Nanobody mutations against a DUF306 domain-containing protein

The target was a DUF306 domain-containing protein from Leadbetterella byssophila.

Target sequence: MRHLIFLFLGLFFFSCDEKSVTTFSELEGSWNFVGYESGYLDCPIDSVYLNITKGDKEYKVEGRAFVNLFHSTVDIGEGKSFKFGTIGSTKMAGPPELMECETAFFEQLKHISIYKLNGNRLHLTYEAKPEQSSIPPVLIFERK

Starting nanobody: EVQLVESGGGLVQAGGSLRLSCVASGIDISNRDLAWYRQPPGNERDWVATIYSGQLLYADSVKGRFTVSRDNAKNTLYLQMNSLEPEDTATYYCWDFYNQIWGQGTLVTVSS

Predicted starting complex, target first:
């Protein structure tokens, strides 16, 4: 009985799957909020944005919600993890309708754990727990 | 270099009218989210009126009496105040949401 062991020295190139290498640099820049995927809340979104920049130790986010400017750190990792740190904001009171939108927006940011990037569109959401019946909202941003 | 300069305040009798102006420099106001706030003597600064994404929004206490508008050619935001009441006595401020800056304010005193 001859055991033929063929050493297959094939270079297996996955077709430039270097997108895993570029995921963080491709997240840098300015992103306009274009709404929630499923129509979570009807808000005037035209002025809502965030900017992602690489700092010395961490990624940083600065932006404008509806009334207030905000800032945070963001932990971006392999497996498309995306998690905001403590969110700081200015404390201006504004129109009640805009304040309701802003409160809901900040509440959703606190839960974000996952991103998906499709060209110029950034989707931020979180993983639904197996026992939950509700679908997590998906925040959609478009590159400026 | 961005500046907002309010003017048009003064002493007015109850039931009277005033128009406040906010002249902007260093920015083009034509597509800006802008607001009027007021600070009554000894009190916090309260929201009055806003132009936001083309919508006009008013605090309940001034709705129907105050009108916000802008003149893009003059780079000026206006607040038309009608049917003034003593409770409208305050220093009025212009606010730019983008730059997060205030003007110096203009004092409105409504006497009975």
């Amino acid at each position: 009985m001859r055991h033929l062991i063929f050493l297959f020295l094939g270079l297996f190139f996955f077709s430039c799957d270097e997108k895993s290498v570029t995921t963080f640099s491709e997240l840098e820049g300015s992103w306009n909020f274009v709404g929630y995927e499923s129509g979570y809340l009807d808000c005037p979104i035209d002025s809502v944005y965030l900017n992602i920049t690489k700092g010395d130790k961490e990624y940083k986010v600065e932006g404008r919600a509806f009334v207030n400017l905000f800032h945070s750190t963001v932990d971006i990792g392999e497996g498309k993890s995306f998690k905001f740190g403590t969110i700081g904001s200015t404390k201006m009171a504004g129109p009640p309708e805009l304040m309701e939108c802003e409160t809901a927006f900040f509440e959703q940011l606190k839960h974000i754990s996952i991103y998906k990037l499709n060209g110029n569109r950034l989707h931020l959401t979180y993983e639904a727990k197996p026992e939950q019946s509700s679908i997590p909202p998906v925040l959609i941003f478009e590159r400026k | 270099e961005v500046q907002l300069v309010e003017s048009g305040g003064g002493l007015v009798q109850a039931g009277g009218s005033l128009r406040l102006s906010c002249v902007a420099s260093g920015i083009d106001i034509s597509n800006r989210d802008l607001a009027w706030y007021r600070q009554p003597p000894g009190n916090e600064r309260d929201w009055v009126a806003t132009i936001y994404s083309g919508q006009l929004l008013y605090a309940d206490s001034v709705k129907g009496r105050f009108t916000v508008s802008r003149d893009n050619a003059k780079n000026t935001l206006y607040l038309q105040m009608n049917s003034l009441e003593p409770e409208d006595t305050a220093t009025y401020y212009c606010w730019d949401f983008y730059n997060q800056i205030w003007g110096q304010g203009t004092l409105v005193t409504v006497s009975s």

The site consisted mostly of target loops: Pro44 to Val48, Phe66 and Val67, and a stretch from Thr90 to Pro95 leading into a helix bearing Pro96, Glu97 and Leu98. Strands contributed Tyr49, Arg64 and Leu69. Numbering ran sequentially along each chain, without an antibody scheme.

In the starting binder, framework residues Tyr37, Trp47 and Trp102, together with Trp95 of CDR3, covered the target's Met92 to Pro96 segment, and other CDR residues completed the interface. All structures and outcomes came from computational prediction, and none was measured experimentally. Each step was built on the running best and compared with it.

Step 1. Y52F, in CDR2, scored far below the starting design and was dropped. The binder's Tyr52 had rested against target Pro44, Phe66 and Leu98 and hydrogen-bonded to the Phe66 backbone. Phenylalanine kept the ring but lacked the hydroxyl, and the model could no longer place the binder reliably. This suggested that the starting interface depended on that polar anchor.

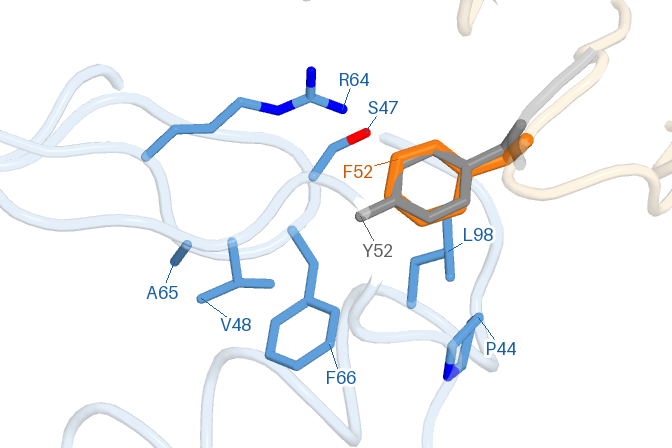
Y52F near target Pro44, Phe66 and Leu98, with the old side chain in gray, the new one in orange and target residues in blue. Here and below, any dashes link polar atoms that lie close in one sampled model; some don't hold up in repeat predictions, and the text doesn't count them.

Step 2. D33K in CDR1 and S53G in CDR2 together made binding far less likely, by the model. Binder Asp33 had formed a salt bridge with target Arg64 and a hydrogen bond with Ser47, while binder Ser53 only grazed Asp46 and Ser47. No dependable pose emerged, and the pair was discarded. Repulsion between lysine and Arg64 was a plausible cause, although glycine might also have loosened CDR2.

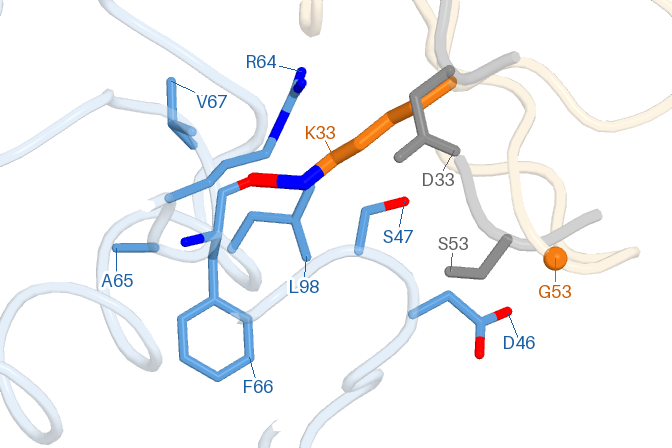
D33K and S53G beside target Asp46, Ser47 and Arg64.

Step 3. The CDR2 mutation L57S was expected to hurt badly and was not kept. Leucine had lain against target Pro95 and Leu98, a nonpolar patch at the start of the helix. Serine was probably too short and polar to cover it, and the binder's placement became uncertain.

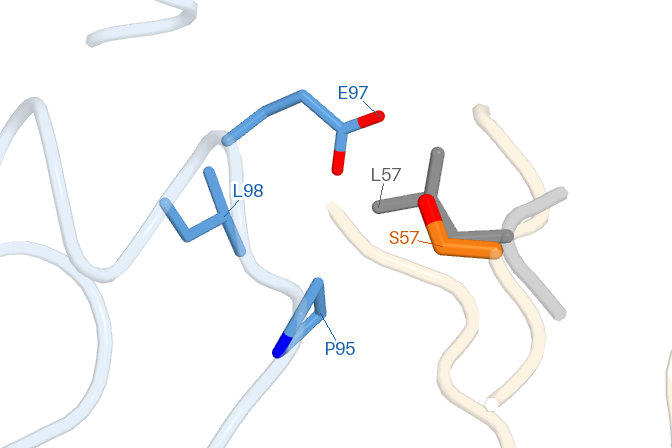
L57S with target Pro95, Glu97 and Leu98.

Step 4. With F97H in CDR3, the design scored far below the running best, which stayed unchanged. Phenylalanine had packed against target Arg64 and Val67, whereas the histidine variant gave no trustworthy complex. A smaller, more polar ring may have been a poor partner for valine and the hydrocarbon portion of arginine.

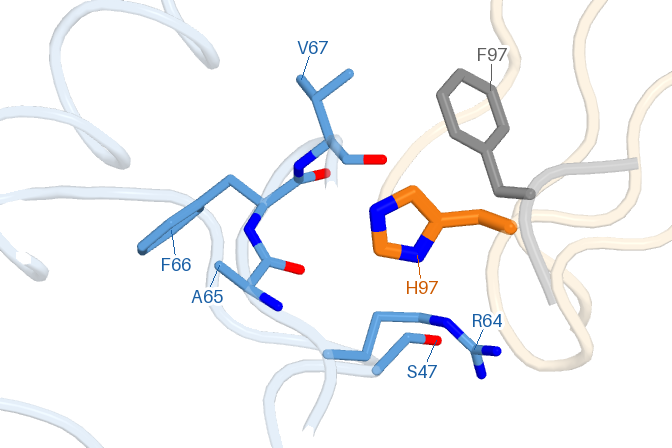
F97H with target Arg64, Phe66 and Val67.

Step 5. D33R, paired with T50N in CDR2, left the binder much less likely to bind in the model, and both were dropped. The first replaced the acidic partner of target Arg64 with a like charge, and the second put an amide where threonine had touched target Pro95. The pose was unresolved. Both positive residues tried at binder position 33 had fared poorly, consistent with repulsion, but neither was tested alone.

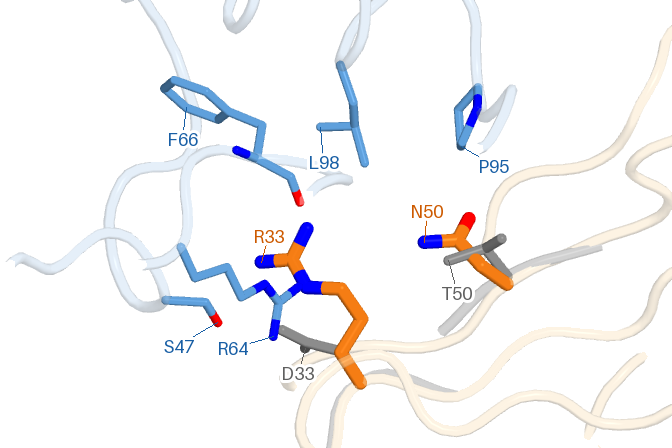
D33R and T50N, laid onto the earlier design's pose, near target Ser47, Arg64 and Pro95.

Step 6. Q100S, in CDR3, scored below the running best and was set aside. Glutamine had reached target Leu69, and with serine the model settled on no clear arrangement. The shorter side chain may have lost that reach, though no new contacts were available to confirm it.

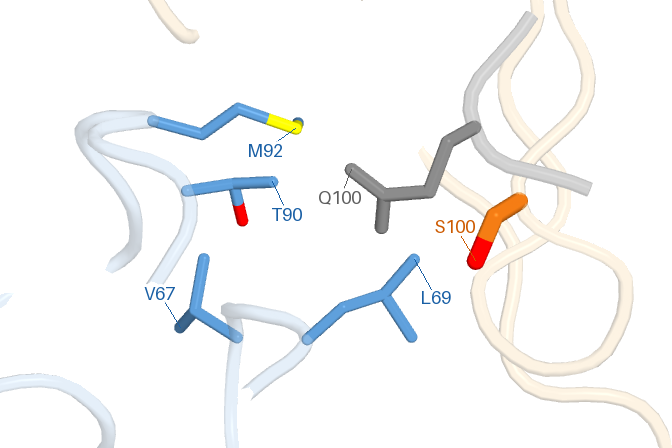
Q100S near target Val67, Leu69 and Thr90.

Step 7. F97W was expected to hurt, so the starting design remained the running best. Tryptophan still met target Arg64 and Val67, but binder Thr50 lost its contact with Pro95 and binder Tyr52 lost its hydrogen bond to the Phe66 backbone. The larger ring seemed to fit only at the cost of shifting CDR2. Together with step 4, this pointed to a preference for phenylalanine's size and nonpolar character.

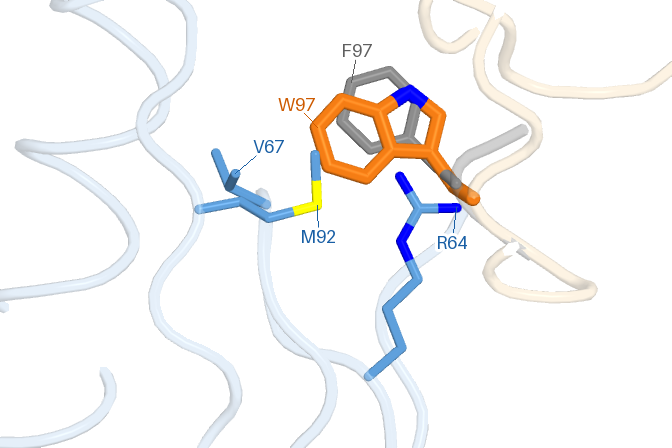
F97W beside target Arg64, Val67 and Met92.

Step 8. Q55R and L57Y, both in CDR2, scored above the starting design and became the running best. Binder Gln55 had made no lasting contact, whereas arginine lay against target Pro44 and formed a salt bridge with Glu97. Binder Tyr57 preserved leucine's packing against Pro95 and Leu98 and added both packing and a hydrogen bond with Glu97. Engaging this acid while keeping the nonpolar patch covered probably explained the gain, which could not be assigned to either mutation alone.

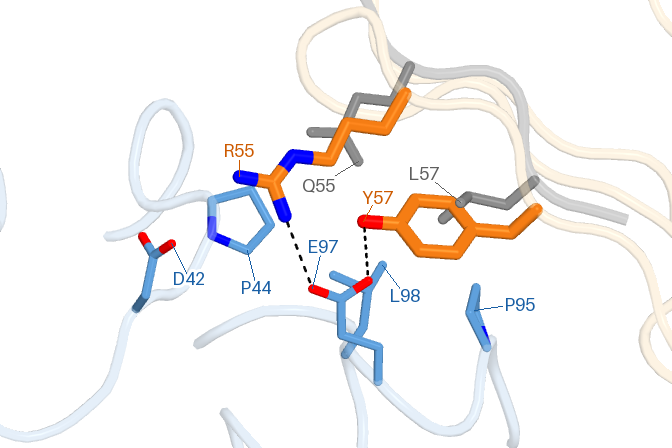
Q55R and L57Y with target Pro44, Pro95, Glu97 and Leu98.

Step 9. Y52F, repeated on the new background, scored about level with the running best and was not adopted. The hydrogen bond to the target's Phe66 backbone disappeared, but the ring stayed against Pro44, Phe66 and Leu98 and also touched Arg64. The added contacts of binder Arg55 and Tyr57 may have steadied CDR2 enough to absorb a loss that had been severe in step 1.

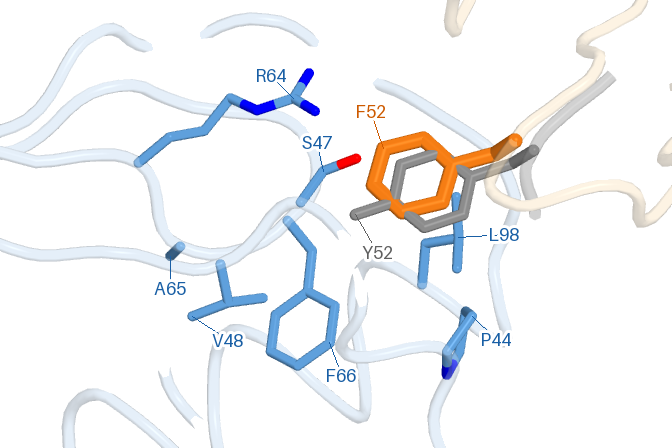
Y52F among target Pro44, Arg64, Phe66 and Leu98.

Step 10. By the model, Y98D in CDR3 made binding more likely, and it was carried forward. Tyrosine had only brushed target Arg64, while aspartate formed a salt bridge with it, joining binder Asp33. Elsewhere, binder Ser53 gained packing against Asp46 and a hydrogen bond to Ser47, and binder Arg55 now paired with Asp46. The benefit could have come from the added charge pair, from removing a bulky ring, or from the closer fit of CDR2.

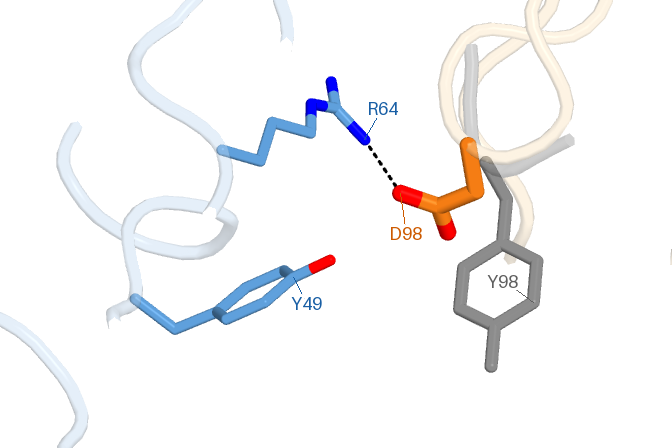
Y98D near target Tyr49 and Arg64, with the old binder laid onto the new pose.

Step 11. The combination of R55K and Q100W scored below the running best and was discarded. Lysine paired with target Glu97, giving up arginine's contacts with Pro44 and Asp46. Tryptophan kept the contact with target Leu69 and reached Thr90, and binder Trp47 picked up Ala93. However, the hydrogen bonds from binder Ser53 to Ser47 and binder Tyr57 to Glu97 were lost. The extra packing apparently did not make up for the disturbed CDR2 contacts.

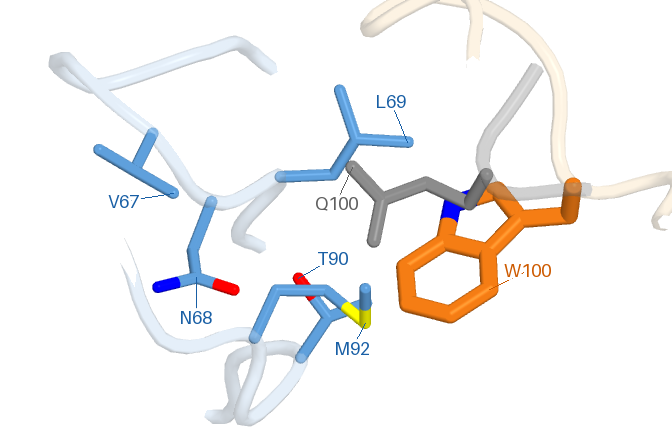
Q100W with target Leu69, Thr90 and Met92.

Step 12. Y52F, now made on the design carrying Asp98, was expected to hurt, and tyrosine stayed. In this background, binder Tyr52 hydrogen-bonded to the target's Pro44 backbone and also touched Ser47. Phenylalanine lost both interactions while retaining its packing against Pro44, Phe66 and Leu98. Binder Ser53 and Arg55 also lost their contacts with Asp46, and binder Tyr57 its hydrogen bond to Glu97. The hydroxyl appeared to help position CDR2, to a degree that depended on the rest of the interface.

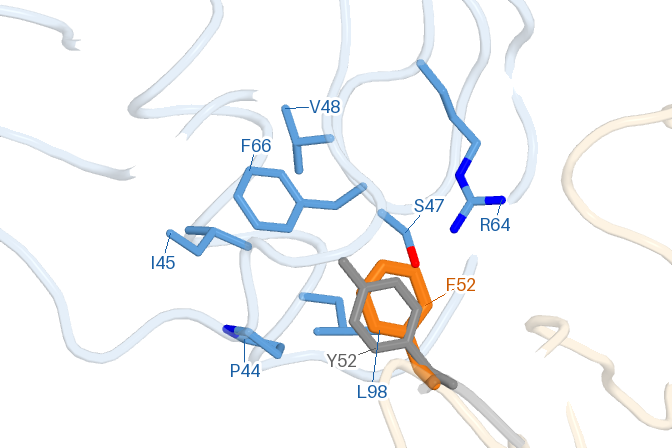
Y52F with target Pro44, Ser47, Phe66 and Leu98.

Step 13. Y57Q scored far below the running best and was rejected. Glutamine still touched target Pro95 and hydrogen-bonded to Glu97, but lacked the ring's packing against Glu97 and Leu98. Binder Arg55 switched from Asp46 to Glu97 and binder Ser53 lost its bond to Ser47, while binder Gln100 gained one to the Val67 backbone. Read alongside L57S, this suggested that position 57 needed enough nonpolar bulk to cover Leu98, and that a hydrogen bond was no substitute.

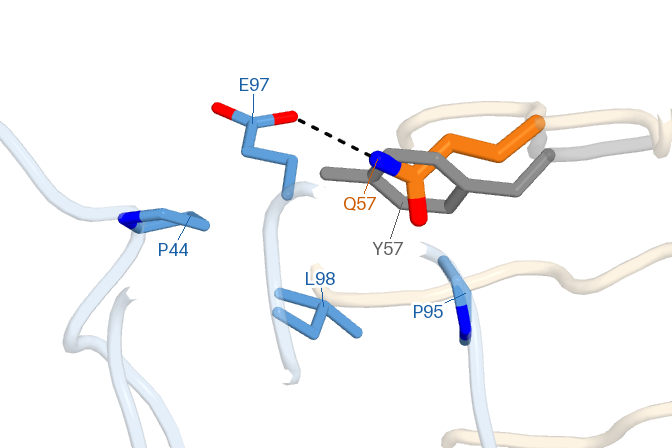
Y57Q beside target Pro95, Glu97 and Leu98.

Step 14. A variant carrying D33T and T50I was less likely to bind, by the model, and was not retained. Binder Thr33 hydrogen-bonded to target Asp46, replacing aspartate's salt bridge with Arg64 and its bond to Ser47. Isoleucine touched target Pro95 as threonine had. Among other shifts, binder Tyr52 and Ser53 lost contacts with Ser47, and binder Trp47 traded packing against Pro96 for a bond to the Gly94 backbone. Loss of the acid was a reasonable explanation, though its effect was not isolated.

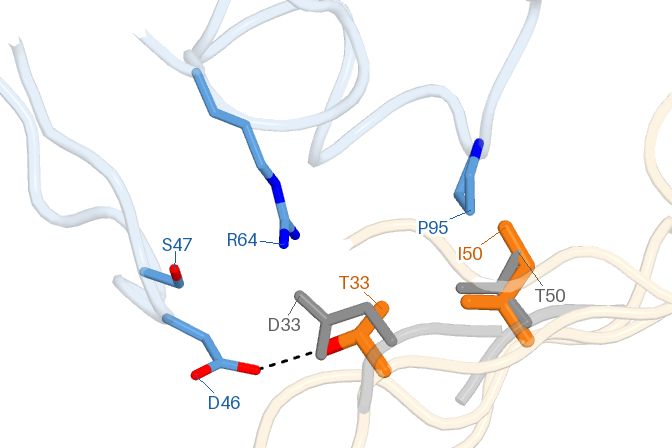
D33T and T50I with target Asp46, Ser47, Arg64 and Pro95.

Step 15. R55Q together with D98N was expected to hurt, leaving the running best in place. Each mutation exchanged a charge for a neutral amide. Binder Gln55 no longer held target Pro44 or Asp46, and binder Asn98 made a hydrogen bond to Arg64 in place of the salt bridge. Binder Ser53 also lost its packing against Asp46, and binder Tyr57 its bond to Glu97. Poorer charge matching probably contributed, but the share of each position was unknown.

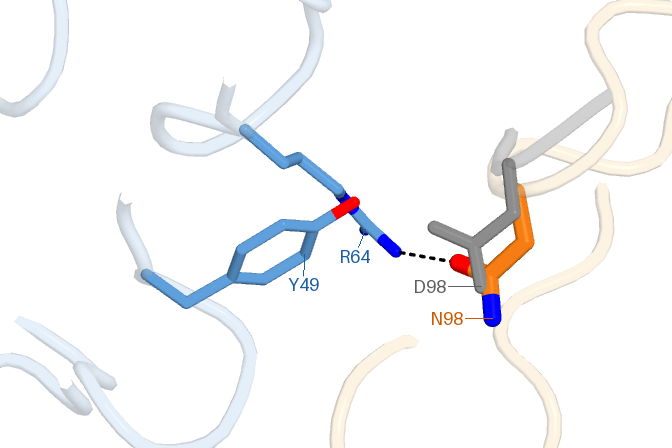
D98N near target Tyr49 and Arg64.

Step 16. D98G with Q100I scored about the same as the running best and did not replace it. Glycine gave up the salt bridge to target Arg64, both new residues only skimmed Leu69, and binder Trp47 gained contact with Ala93. These contacts did not readily explain the even result. It hinted that removing tyrosine had mattered in step 10, or that isoleucine somehow offset the lost charge pair.

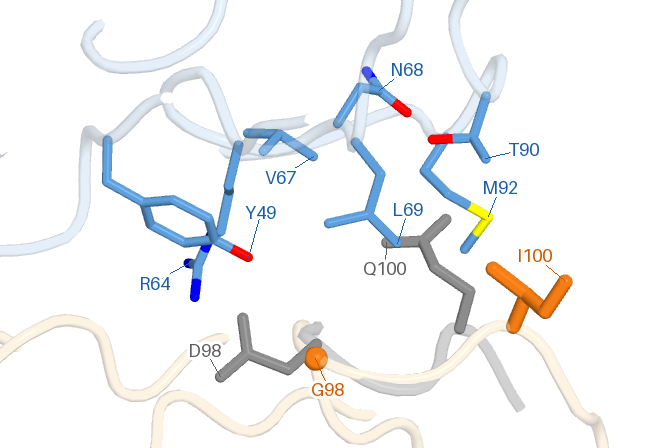
D98G and Q100I with target Arg64, Val67 and Leu69.

The overall best was the design from step 10, carrying Q55R, L57Y and Y98D. It scored far above the starting nanobody, and its interface was predicted with confidence.

Final sequence: EVQLVESGGGLVQAGGSLRLSCVASGIDISNRDLAWYRQPPGNERDWVATIYSGRLYYADSVKGRFTVSRDNAKNTLYLQMNSLEPEDTATYYCWDFDNQIWGQGTLVTVSS

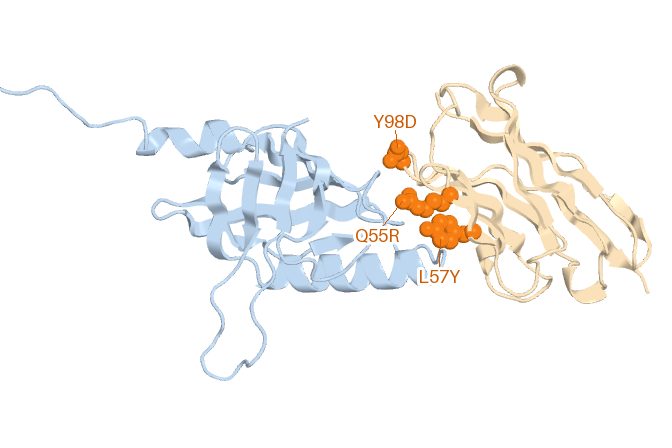
The whole final complex, with the target in pale blue, the binder in pale orange and the side chains that differ from the start as orange spheres.

Overall, the predictions favored a binder that combined aromatic packing with matched charges. In CDR2, they favored tyrosine at 57 to cover target Pro95 and Leu98 while bonding to Glu97, and tyrosine at 52 to sit among Pro44, Phe66 and Leu98 while bonding to the target backbone. Arginine at binder position 55 suited the neighboring target acids Asp46 and Glu97, although it was never tested alone. Around target Arg64, the preferred binder residues were Asp33, Phe97 and Asp98, with the last appearing replaceable in at least one combination. Binder Tyr37, Trp47, Trp95 and Trp102 covered the target's Met92 to Pro96 segment in both the starting and final models, but were never varied.

The predictions argued against small or polar replacements for the hydrophobic side chain at binder position 57, histidine or tryptophan at 97, and serine at 100, where glutamine reached target Leu69. Every variant lacking Asp33 scored lower, especially those with a positive charge there, though each carried a second mutation. Removing the Tyr52 hydroxyl was neutral in one background and harmful in two, so the predictions favored keeping it.